The target was a restriction endonuclease from Oxalobacteraceae, or possibly one domain of it. The binding site spanned several helices and their neighbouring loops, mixing aromatic and aliphatic side chains with positively charged ones.

Target sequence: MSLKKLRQLRRQAFEKQNHLCYYCKLPMWEQDQQQFARGQGVPARLVKYGRCTAEHLVARKDGGRDLPENIVAACLWCNASRHRGRQHCAPDPTAYKTRVSQLVGQGIWHPVIASKLARALT

The binder was a nanobody of 113 residues, numbered sequentially rather than by an antibody scheme.

Starting sequence: DVQLQASGGGSVQAGGSLRLSCVASQNIRDFPEMGWYRQVPGSQRERVALIFDEDTIYAGSVEGRFTISRDNAKNSIYLQMNNLKPEDSAVYYCRALDLNDYWGQGTQVTVSS

Folding the sequences together gives this model.
Amino acid sequence: MSLKKLRQLRRQAFEKQNHLCYYCKLPMWEQDQQQFARGQGVPARLVKYGRCTAEHLVARKDGGRDLPENIVAACLWCNASRHRGRQHCAPDPTAYKTRVSQLVGQGIWHPVIASKLARALT
Amino acid sequence: DVQLQASGGGSVQAGGSLRLSCVASQNIRDFPEMGWYRQVPGSQRERVALIFDEDTIYAGSVEGRFTISRDNAKNSIYLQMNNLKPEDSAVYYCRALDLNDYWGQGTQVTVSS
């Protein structure tokens, strides 16, 4: 039940969020990565970073549960990056969301954005 | 606090090679993103190469000539620069990015014709 429930919660969040990452607000995909890559102009090698994942706002190791209020949809890049380097608690979700939004607005943080900016250079 | 120490710059004739190194004071696996930037006096720093885990992105002007790499055991990233041109002359800075933005002091690369 827990894996099925987690997938259901992820899908509900994905739909509620209009298919956009909770943190970076970039489009995500669940199953058809080729359609996503073509539609978004994303190189195939980077499309994985846009995959929709179940993000625990309070991490399981910190007592977070598989409940609707604790599960959001986040892209693979933002989810993995929030939990990286792991002897410490993950950053506060609100502070993380604010900082990620700032970095994305500067054209950095996400590999997809960085690849598009690199192609614009001569 | 995170400290980045860049080294490996120097003077070389056009067509030559250099390898830059950047050593971090903490585990580089903790950084989602690392990279190399360069700056000539009077200009903005420009992006040269980025590394995201196993994926790399290059500025068009260096693609095919420069290679960024990572050695997690040595807490280091590298920039192998081949077929250097006078236009590559600059101060090269390494960068590490998590929620904070960290820069090294830079290392001078001078390419003479």

All three of its binding loops met the target. Pro32 represented CDR1, Phe52, Asp53, Asp55, Thr56 and Ile57 made the CDR2 contacts, and Leu97 and Leu99 made those of CDR3. Each candidate carried mutations in the nanobody and was compared with the parent, the best design up to that point. The structures and effects described here are model predictions, and none has been checked by experiment.

## Candidate 1: Asp30Val and Ala59Trp

Together, Asp30Val and Ala59Trp were predicted to diminish binding sharply. Asp30 in CDR1 had only grazed the target's Arg84 and Gly85, and valine grazed just Gly85. In CDR2, Ala59 had no consistent contact, whereas tryptophan reached the target's Pro111. The nanobody's Arg95 also gained packing on the target's Ile108, but Pro32 lost the target's Trp109. The new contacts did not compensate, and neither mutation could be singled out as the cause.

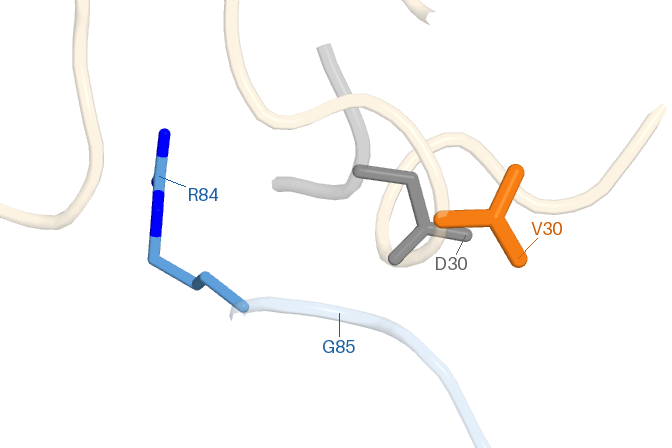
Asp30Val beside the target's Arg84 and Gly85, with the old side chain in gray, the new one in orange and target residues in blue. Dashes in these pictures mark polar contacts in a single prediction; only those that persist from model to model count as bonds in the text.

## Candidate 2: Leu99Asp

The Leu99Asp candidate was predicted to bind far worse. Leu99 in CDR3 had rested against the target's Pro91, Tyr96 and Arg99, with a backbone hydrogen bond to that arginine. With aspartate, no reliable binding pose emerged. A nearby arginine can make an acid look attractive, but this patch probably needed a nonpolar side chain, since burying a charge means stripping away its water.

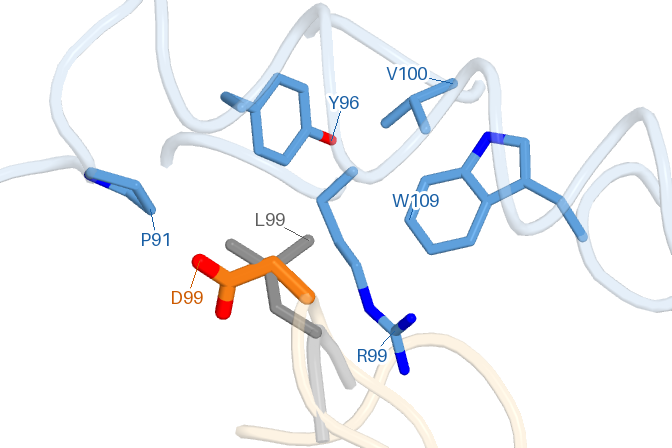
Leu99Asp with the target's Pro91, Tyr96, Arg99, Val100 and Trp109.

## Candidate 3: Phe52Leu and Asp53Gly

Combining Phe52Leu with Asp53Gly in CDR2 was expected to reduce affinity greatly. Phe52 had packed against the target's Trp77, Pro111 and Ala114, while Asp53 had formed a salt bridge with its Arg84. The mutant could not be placed on the target with confidence. Losing an aromatic ring and a charge pair at once plausibly removed too much support, though their separate costs were unknown.

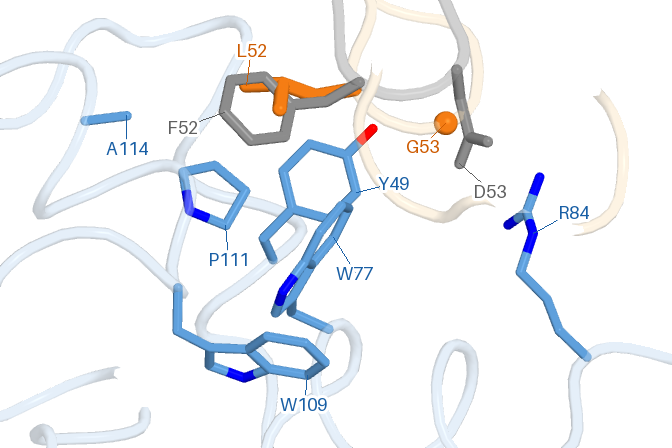
Phe52Leu and Asp53Gly among target residues including Trp77, Arg84, Pro111 and Ala114.

## Candidate 4: Asp98Asn and Leu99Met

The CDR3 pair Asp98Asn and Leu99Met was predicted to boost binding. Methionine kept leucine's contacts and added the target's Ala95, perhaps thanks to its longer, flexible chain. Asn98, like the aspartate, only brushed the target's Leu103 and Trp109, and now its Arg99 too. Elsewhere, Phe52 gained the target's His110, and Leu97 lost its contact with Trp109. Either mutation could have supplied the benefit, and both were carried into the new parent.

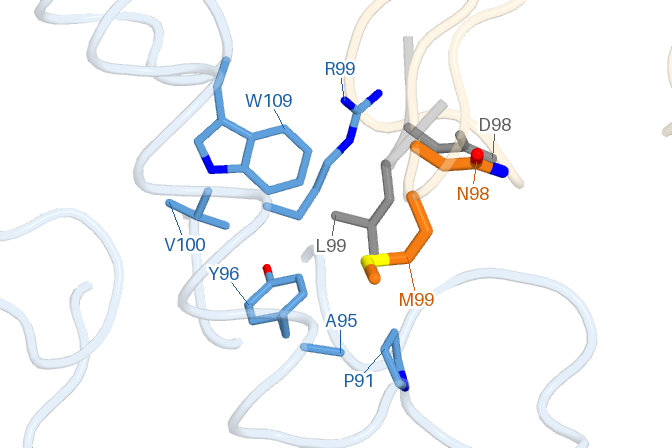
Leu99Met and Asp98Asn near the target's Pro91, Ala95, Tyr96, Arg99 and Trp109.

## Candidate 5: Met99Phe

Met99Phe was predicted to diminish binding. Phenylalanine touched the same target residues, Pro91, Ala95, Tyr96 and Arg99, and kept the backbone hydrogen bond. Leu97 regained the target's Trp109, while Phe52 lost its His110. These contacts did not clearly explain the decline, although a rigid ring may have fitted the patch less comfortably than methionine.

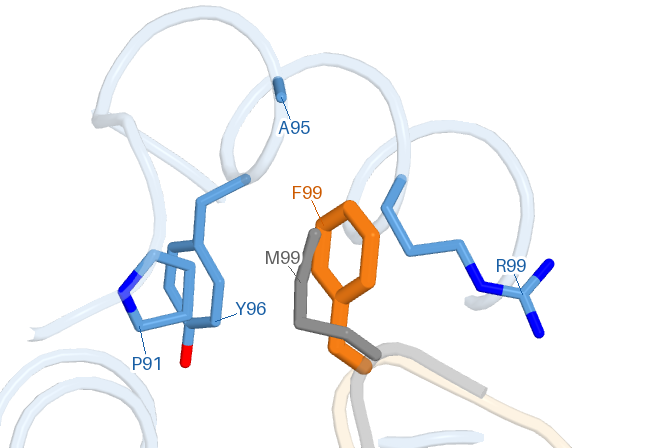
Met99Phe against the target's Pro91, Ala95, Tyr96 and Arg99.

## Candidate 6: Asp55Ser

With Asp55Ser in CDR2, the nanobody was predicted to bind worse. In the parent, Asp55 formed salt bridges with the target's Arg45 and Lys48, packed against Leu46 and Tyr49, and hydrogen-bonded to that tyrosine. Serine held on to Tyr49 alone, and Phe52 lost the target's His110. A hydroxyl could replace the hydrogen bond, but apparently not the negative charge that suited this basic patch.

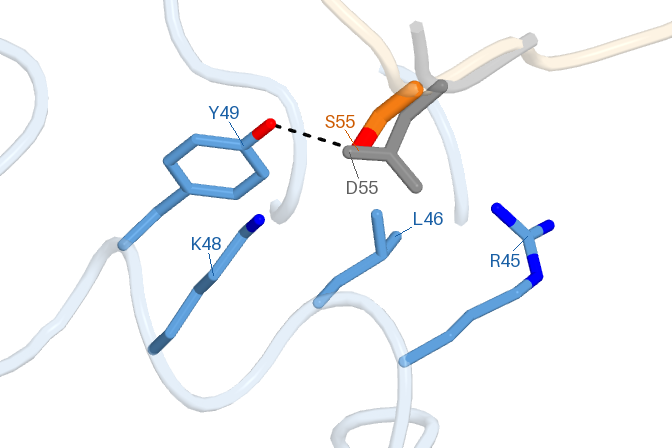
Asp55Ser facing the target's Arg45, Leu46, Lys48 and Tyr49.

## Candidate 7: Pro32Ile

A large drop in affinity was expected from Pro32Ile in CDR1. Proline had nestled among the target's Trp77, Ser81, Arg84 and Trp109, and isoleucine kept all but Arg84. The effects spread further: Glu33 lost its hydrogen bond to the target's Trp109 backbone, and Phe52 traded His110 and Ala114 for Tyr49, while Ile57 picked up the target's Leu46. Proline's compact, rigid ring may have held the loop in a shape that seated the wider interface.

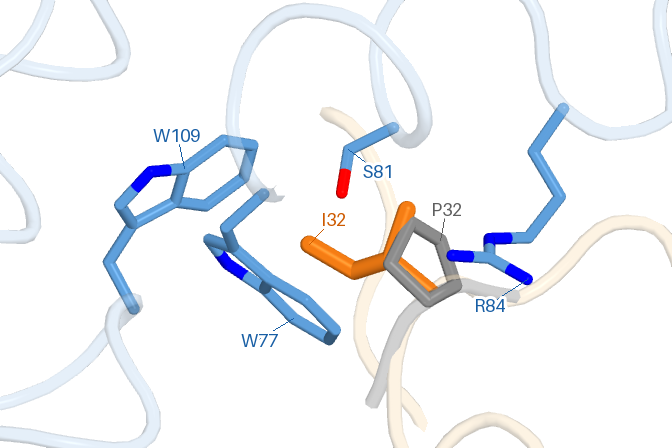
Pro32Ile among the target's Trp77, Ser81, Arg84 and Trp109.

## Candidate 8: Ile57Val

Ile57Val in CDR2 was expected to enhance affinity. Isoleucine had touched the target's Pro111, Ala114 and Ser115, whereas valine, one carbon smaller, touched only the last two. The contacts alone did not account for the gain, though the smaller side chain may have sat more easily against the helix. This candidate became the parent.

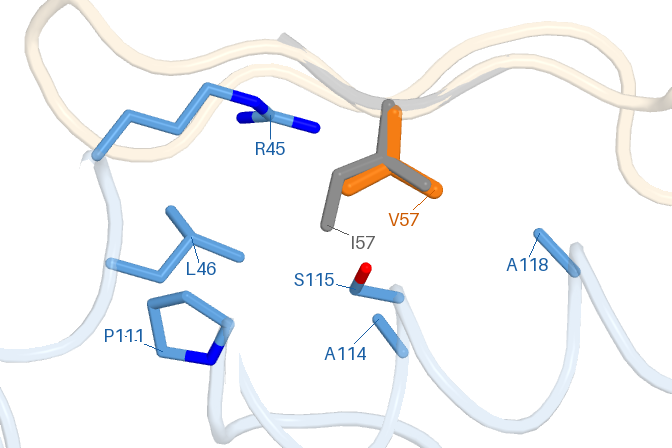
Ile57Val near target residues including Pro111, Ala114 and Ser115.

## Candidate 9: Asp30Tyr

Asp30Tyr left predicted binding essentially unchanged. Tyrosine packed against the target's Gly85, where aspartate had only skimmed Arg84 and Gly85. Tolerance of so different a side chain suggested a peripheral position, and hinted that Ala59Trp had been the costlier mutation in candidate 1, although valine was never tried alone. The parent kept Asp30.

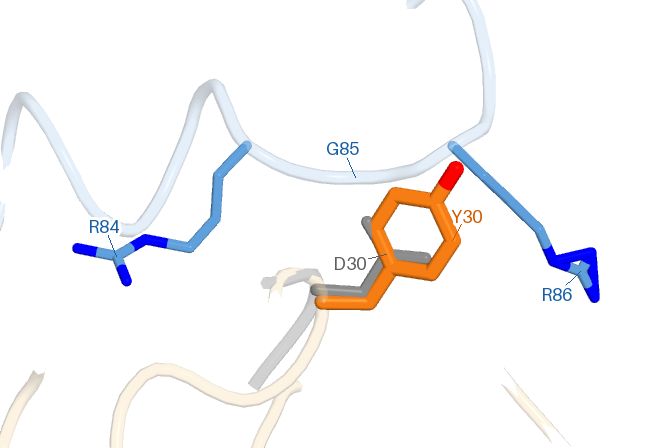
Asp30Tyr beside the target's Arg84, Gly85 and Arg86.

## Candidate 10: Asp55Leu and Leu97Met

The candidate carrying Asp55Leu and Leu97Met was predicted to bind worse. Leu55 packed against the target's Leu46, Tyr49 and Pro111, but gave up the salt bridge to Lys48 and the hydrogen bond to Tyr49. Met97 in CDR3 kept the target's Ile108 and lost Leu103. The nanobody's Asp101 gained a salt bridge to the target's Arg99, while Phe52 lost His110 and Thr56 lost its backbone hydrogen bond to Arg45. The result agreed with a preference for an acid at position 55, but Met97 could have shared the blame.

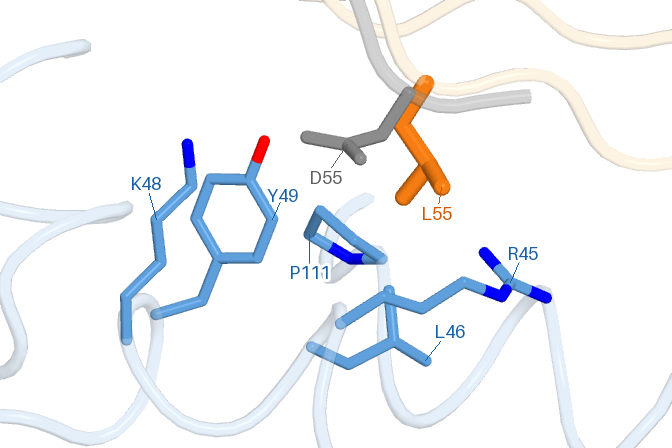
Asp55Leu with the target's Arg45, Leu46, Lys48, Tyr49 and Pro111.

## Candidate 11: Glu33Val

In CDR1, Glu33Val was predicted to boost binding. Glutamate had hydrogen-bonded to the backbone of the target's Trp109. Valine instead packed against Ile108 and Trp109, and the nanobody's Leu50 also came to rest on that isoleucine. Covering these hydrophobic side chains was probably worth more than a hydrogen bond that kept a charge beside them. Val33 joined the parent.

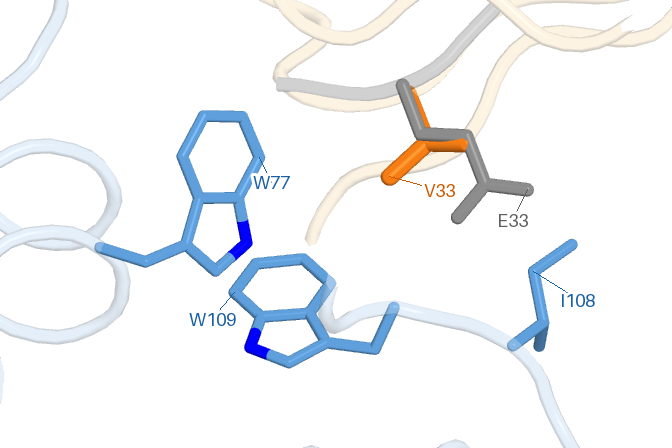
Glu33Val next to the target's Trp77, Ile108 and Trp109.

## Candidate 12: Phe52Arg and Asn100Gln

Phe52Arg together with Asn100Gln was expected to reduce affinity. Arg52 retained the target's Trp77, His110 and Pro111, lost Ala114, and hydrogen-bonded to the backbone of Ile108 and His110. Gln100 in CDR3 kept asparagine's backbone bond to the target's Arg99.

The nanobody's Arg29, Arg47 and Asp53 gained contacts with the target's Arg84, Ile108 and Tyr49, respectively. However, Val33 lost Ile108, and Asp55 lost its bonds to Lys48 and Tyr49. A charge in phenylalanine's largely nonpolar seat was the likelier cause, though it was not tested alone.

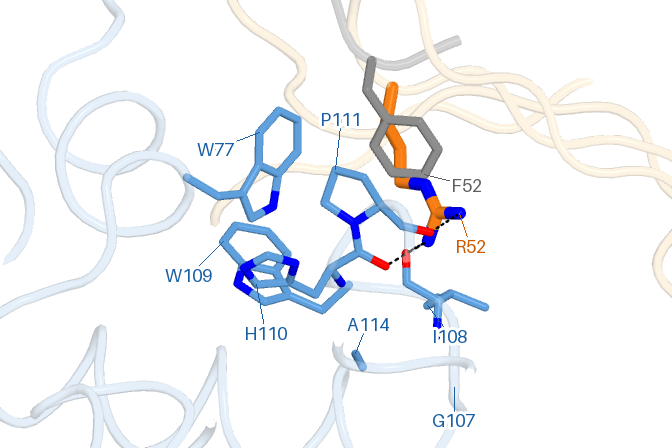
Phe52Arg among target residues including Trp77, Ile108, His110, Pro111 and Ala114.

## Candidate 13: Val33Leu and Met99Leu

Val33Leu and Met99Leu were jointly predicted to diminish binding. Leu33 kept the target's Ile108 but lost Trp109, and Leu99 kept methionine's contacts except Ala95. Both Asn98 and Asn100 also lost the backbone hydrogen bonds to the target's Arg99 that they made in this parent. With both positions still hydrophobic, side-chain shape seemed to matter as well as character.

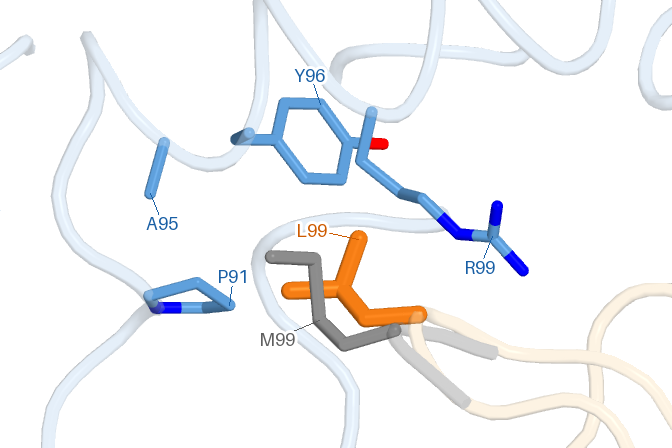
Met99Leu against the target's Pro91, Ala95, Tyr96 and Arg99.

## Candidate 14: Asp30Ser and Pro32Ser

Serines at two CDR1 positions, Asp30Ser and Pro32Ser, gave a candidate predicted to bind worse. Position 30 stayed marginal, brushing the target's Arg84 instead of Gly85 and His88. Ser32 hydrogen-bonded to the target's Ser81 and still touched Trp109, but lost proline's packing against Trp77 and Arg84. Given the earlier results at these positions, removing proline was the more probable cause.

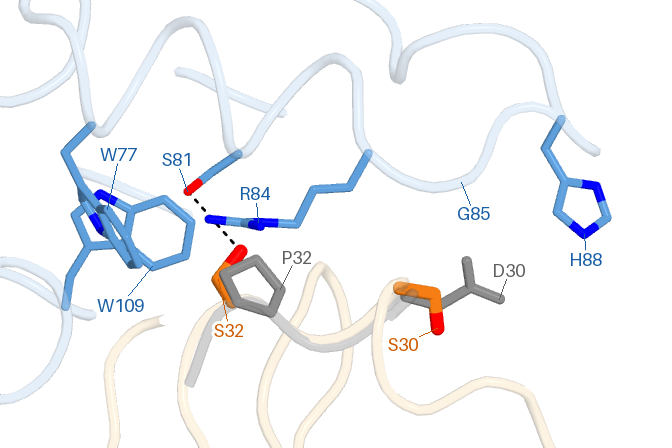
Pro32Ser and Asp30Ser near the target's Trp77, Ser81, Arg84, Gly85, His88 and Trp109.

## Candidate 15: Asp53Ser and Tyr58Lys

Lower affinity was expected from Asp53Ser and Tyr58Lys in CDR2. Asp53 had packed against the target's Trp77 and formed a salt bridge with Arg84, whereas serine made only glancing contact with these and Tyr49. Position 58 just grazed the target's Ala118 with either side chain. The missing salt bridge offered the simplest explanation, although adding lysine near a basic target might also have contributed.

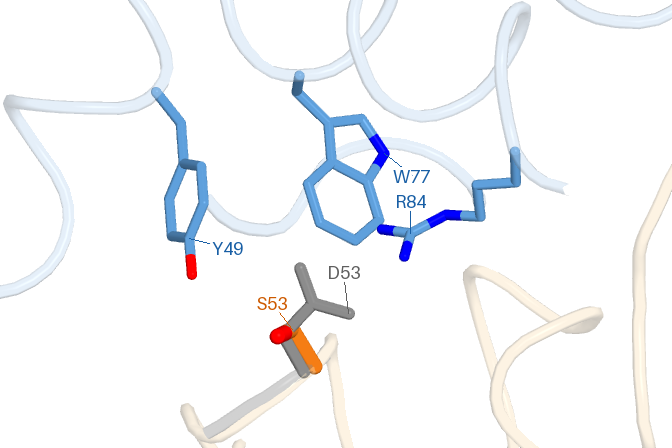
Asp53Ser with the target's Tyr49, Trp77 and Arg84.

## Candidate 16: Val33Ile and Met99Leu

Pairing Val33Ile with Met99Leu was predicted to diminish binding. Ile33 preserved valine's packing against the target's Ile108 and Trp109 and added Trp77. Leu99 again lost the target's Ala95, and Asn98 and Asn100 again lost their backbone bonds to its Arg99. Seeing the same losses as in candidate 13 pointed toward methionine supporting the CDR3 arrangement, but left the effect of Ile33 unresolved.

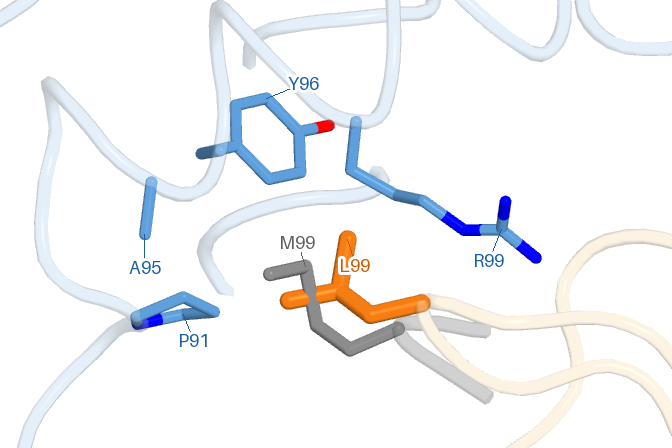
Met99Leu beside the target's Pro91, Ala95, Tyr96 and Arg99.

## Candidate 17: Asn100Asp

The Asn100Asp candidate was predicted to bind about as well as the parent. Aspartate maintained the backbone hydrogen bond to the target's Arg99 but formed no salt bridge with it. Bringing opposite charges close evidently earned nothing here, and the mutation was not kept.

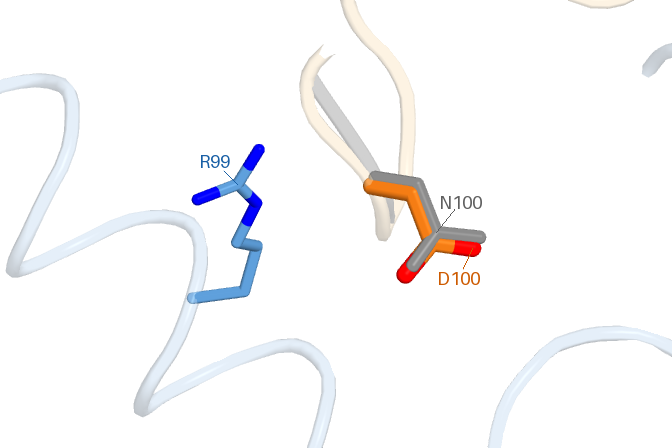
Asn100Asp next to the target's Arg99.

## Candidate 18: Asn100His

No real change in affinity was expected from Asn100His. Histidine made the same backbone hydrogen bond to the target's Arg99 as asparagine, aspartate and glutamine had. This position seemed to act through its main chain, leaving the side chain little influence. The parent retained Asn100.

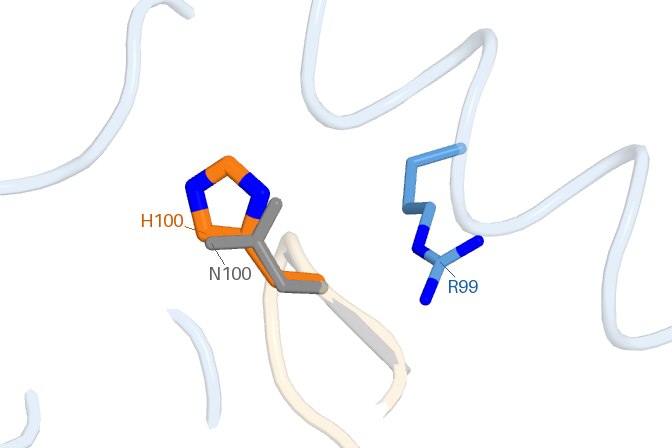
Asn100His next to the target's Arg99.

## The resulting design

The best design was candidate 11, which carried Glu33Val, Ile57Val, Asp98Asn and Leu99Met. It was predicted to bind far better than the starting nanobody, with a confidently modelled interface.

Final sequence: DVQLQASGGGSVQAGGSLRLSCVASQNIRDFPVMGWYRQVPGSQRERVALIFDEDTVYAGSVEGRFTISRDNAKNSIYLQMNNLKPEDSAVYYCRALNMNDYWGQGTQVTVSS

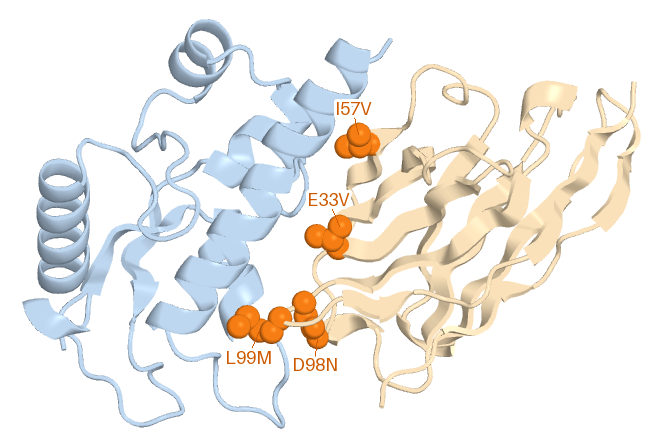
The whole final complex, with the target in pale blue, the nanobody in pale orange and side chains that differ from the start as orange spheres.

The predictions favored a hydrophobic centre built around the target's Trp77, Ile108, Trp109 and Pro111. On the nanobody, this meant a rigid proline at 32, a small nonpolar valine at 33 and an aromatic ring at 52, supported by Leu50 and Leu97. Valine was preferred over isoleucine at 57, against the target's Ala114 and Ser115. Flexible methionine appeared best suited to position 99, covering the target's Pro91, Ala95, Tyr96 and Arg99, with backbone hydrogen bonds from positions 98 to 100 securing that arginine.

Around this centre, the predictions favored acids that could pair directly with the target's basic residues: Asp53 with Arg84, and Asp55 with Lys48 and neighbouring Tyr49. Positions 30 and 100 tolerated change but offered no gain. The changes to avoid were replacing Pro32, removing either paired aspartate, and putting a charge into the nonpolar seats at 33, 99 and probably 52. Extra bulk at 57, 99 and possibly 59 was also disfavored, as predicted binding seemed to depend more on fit than on touching more of the target.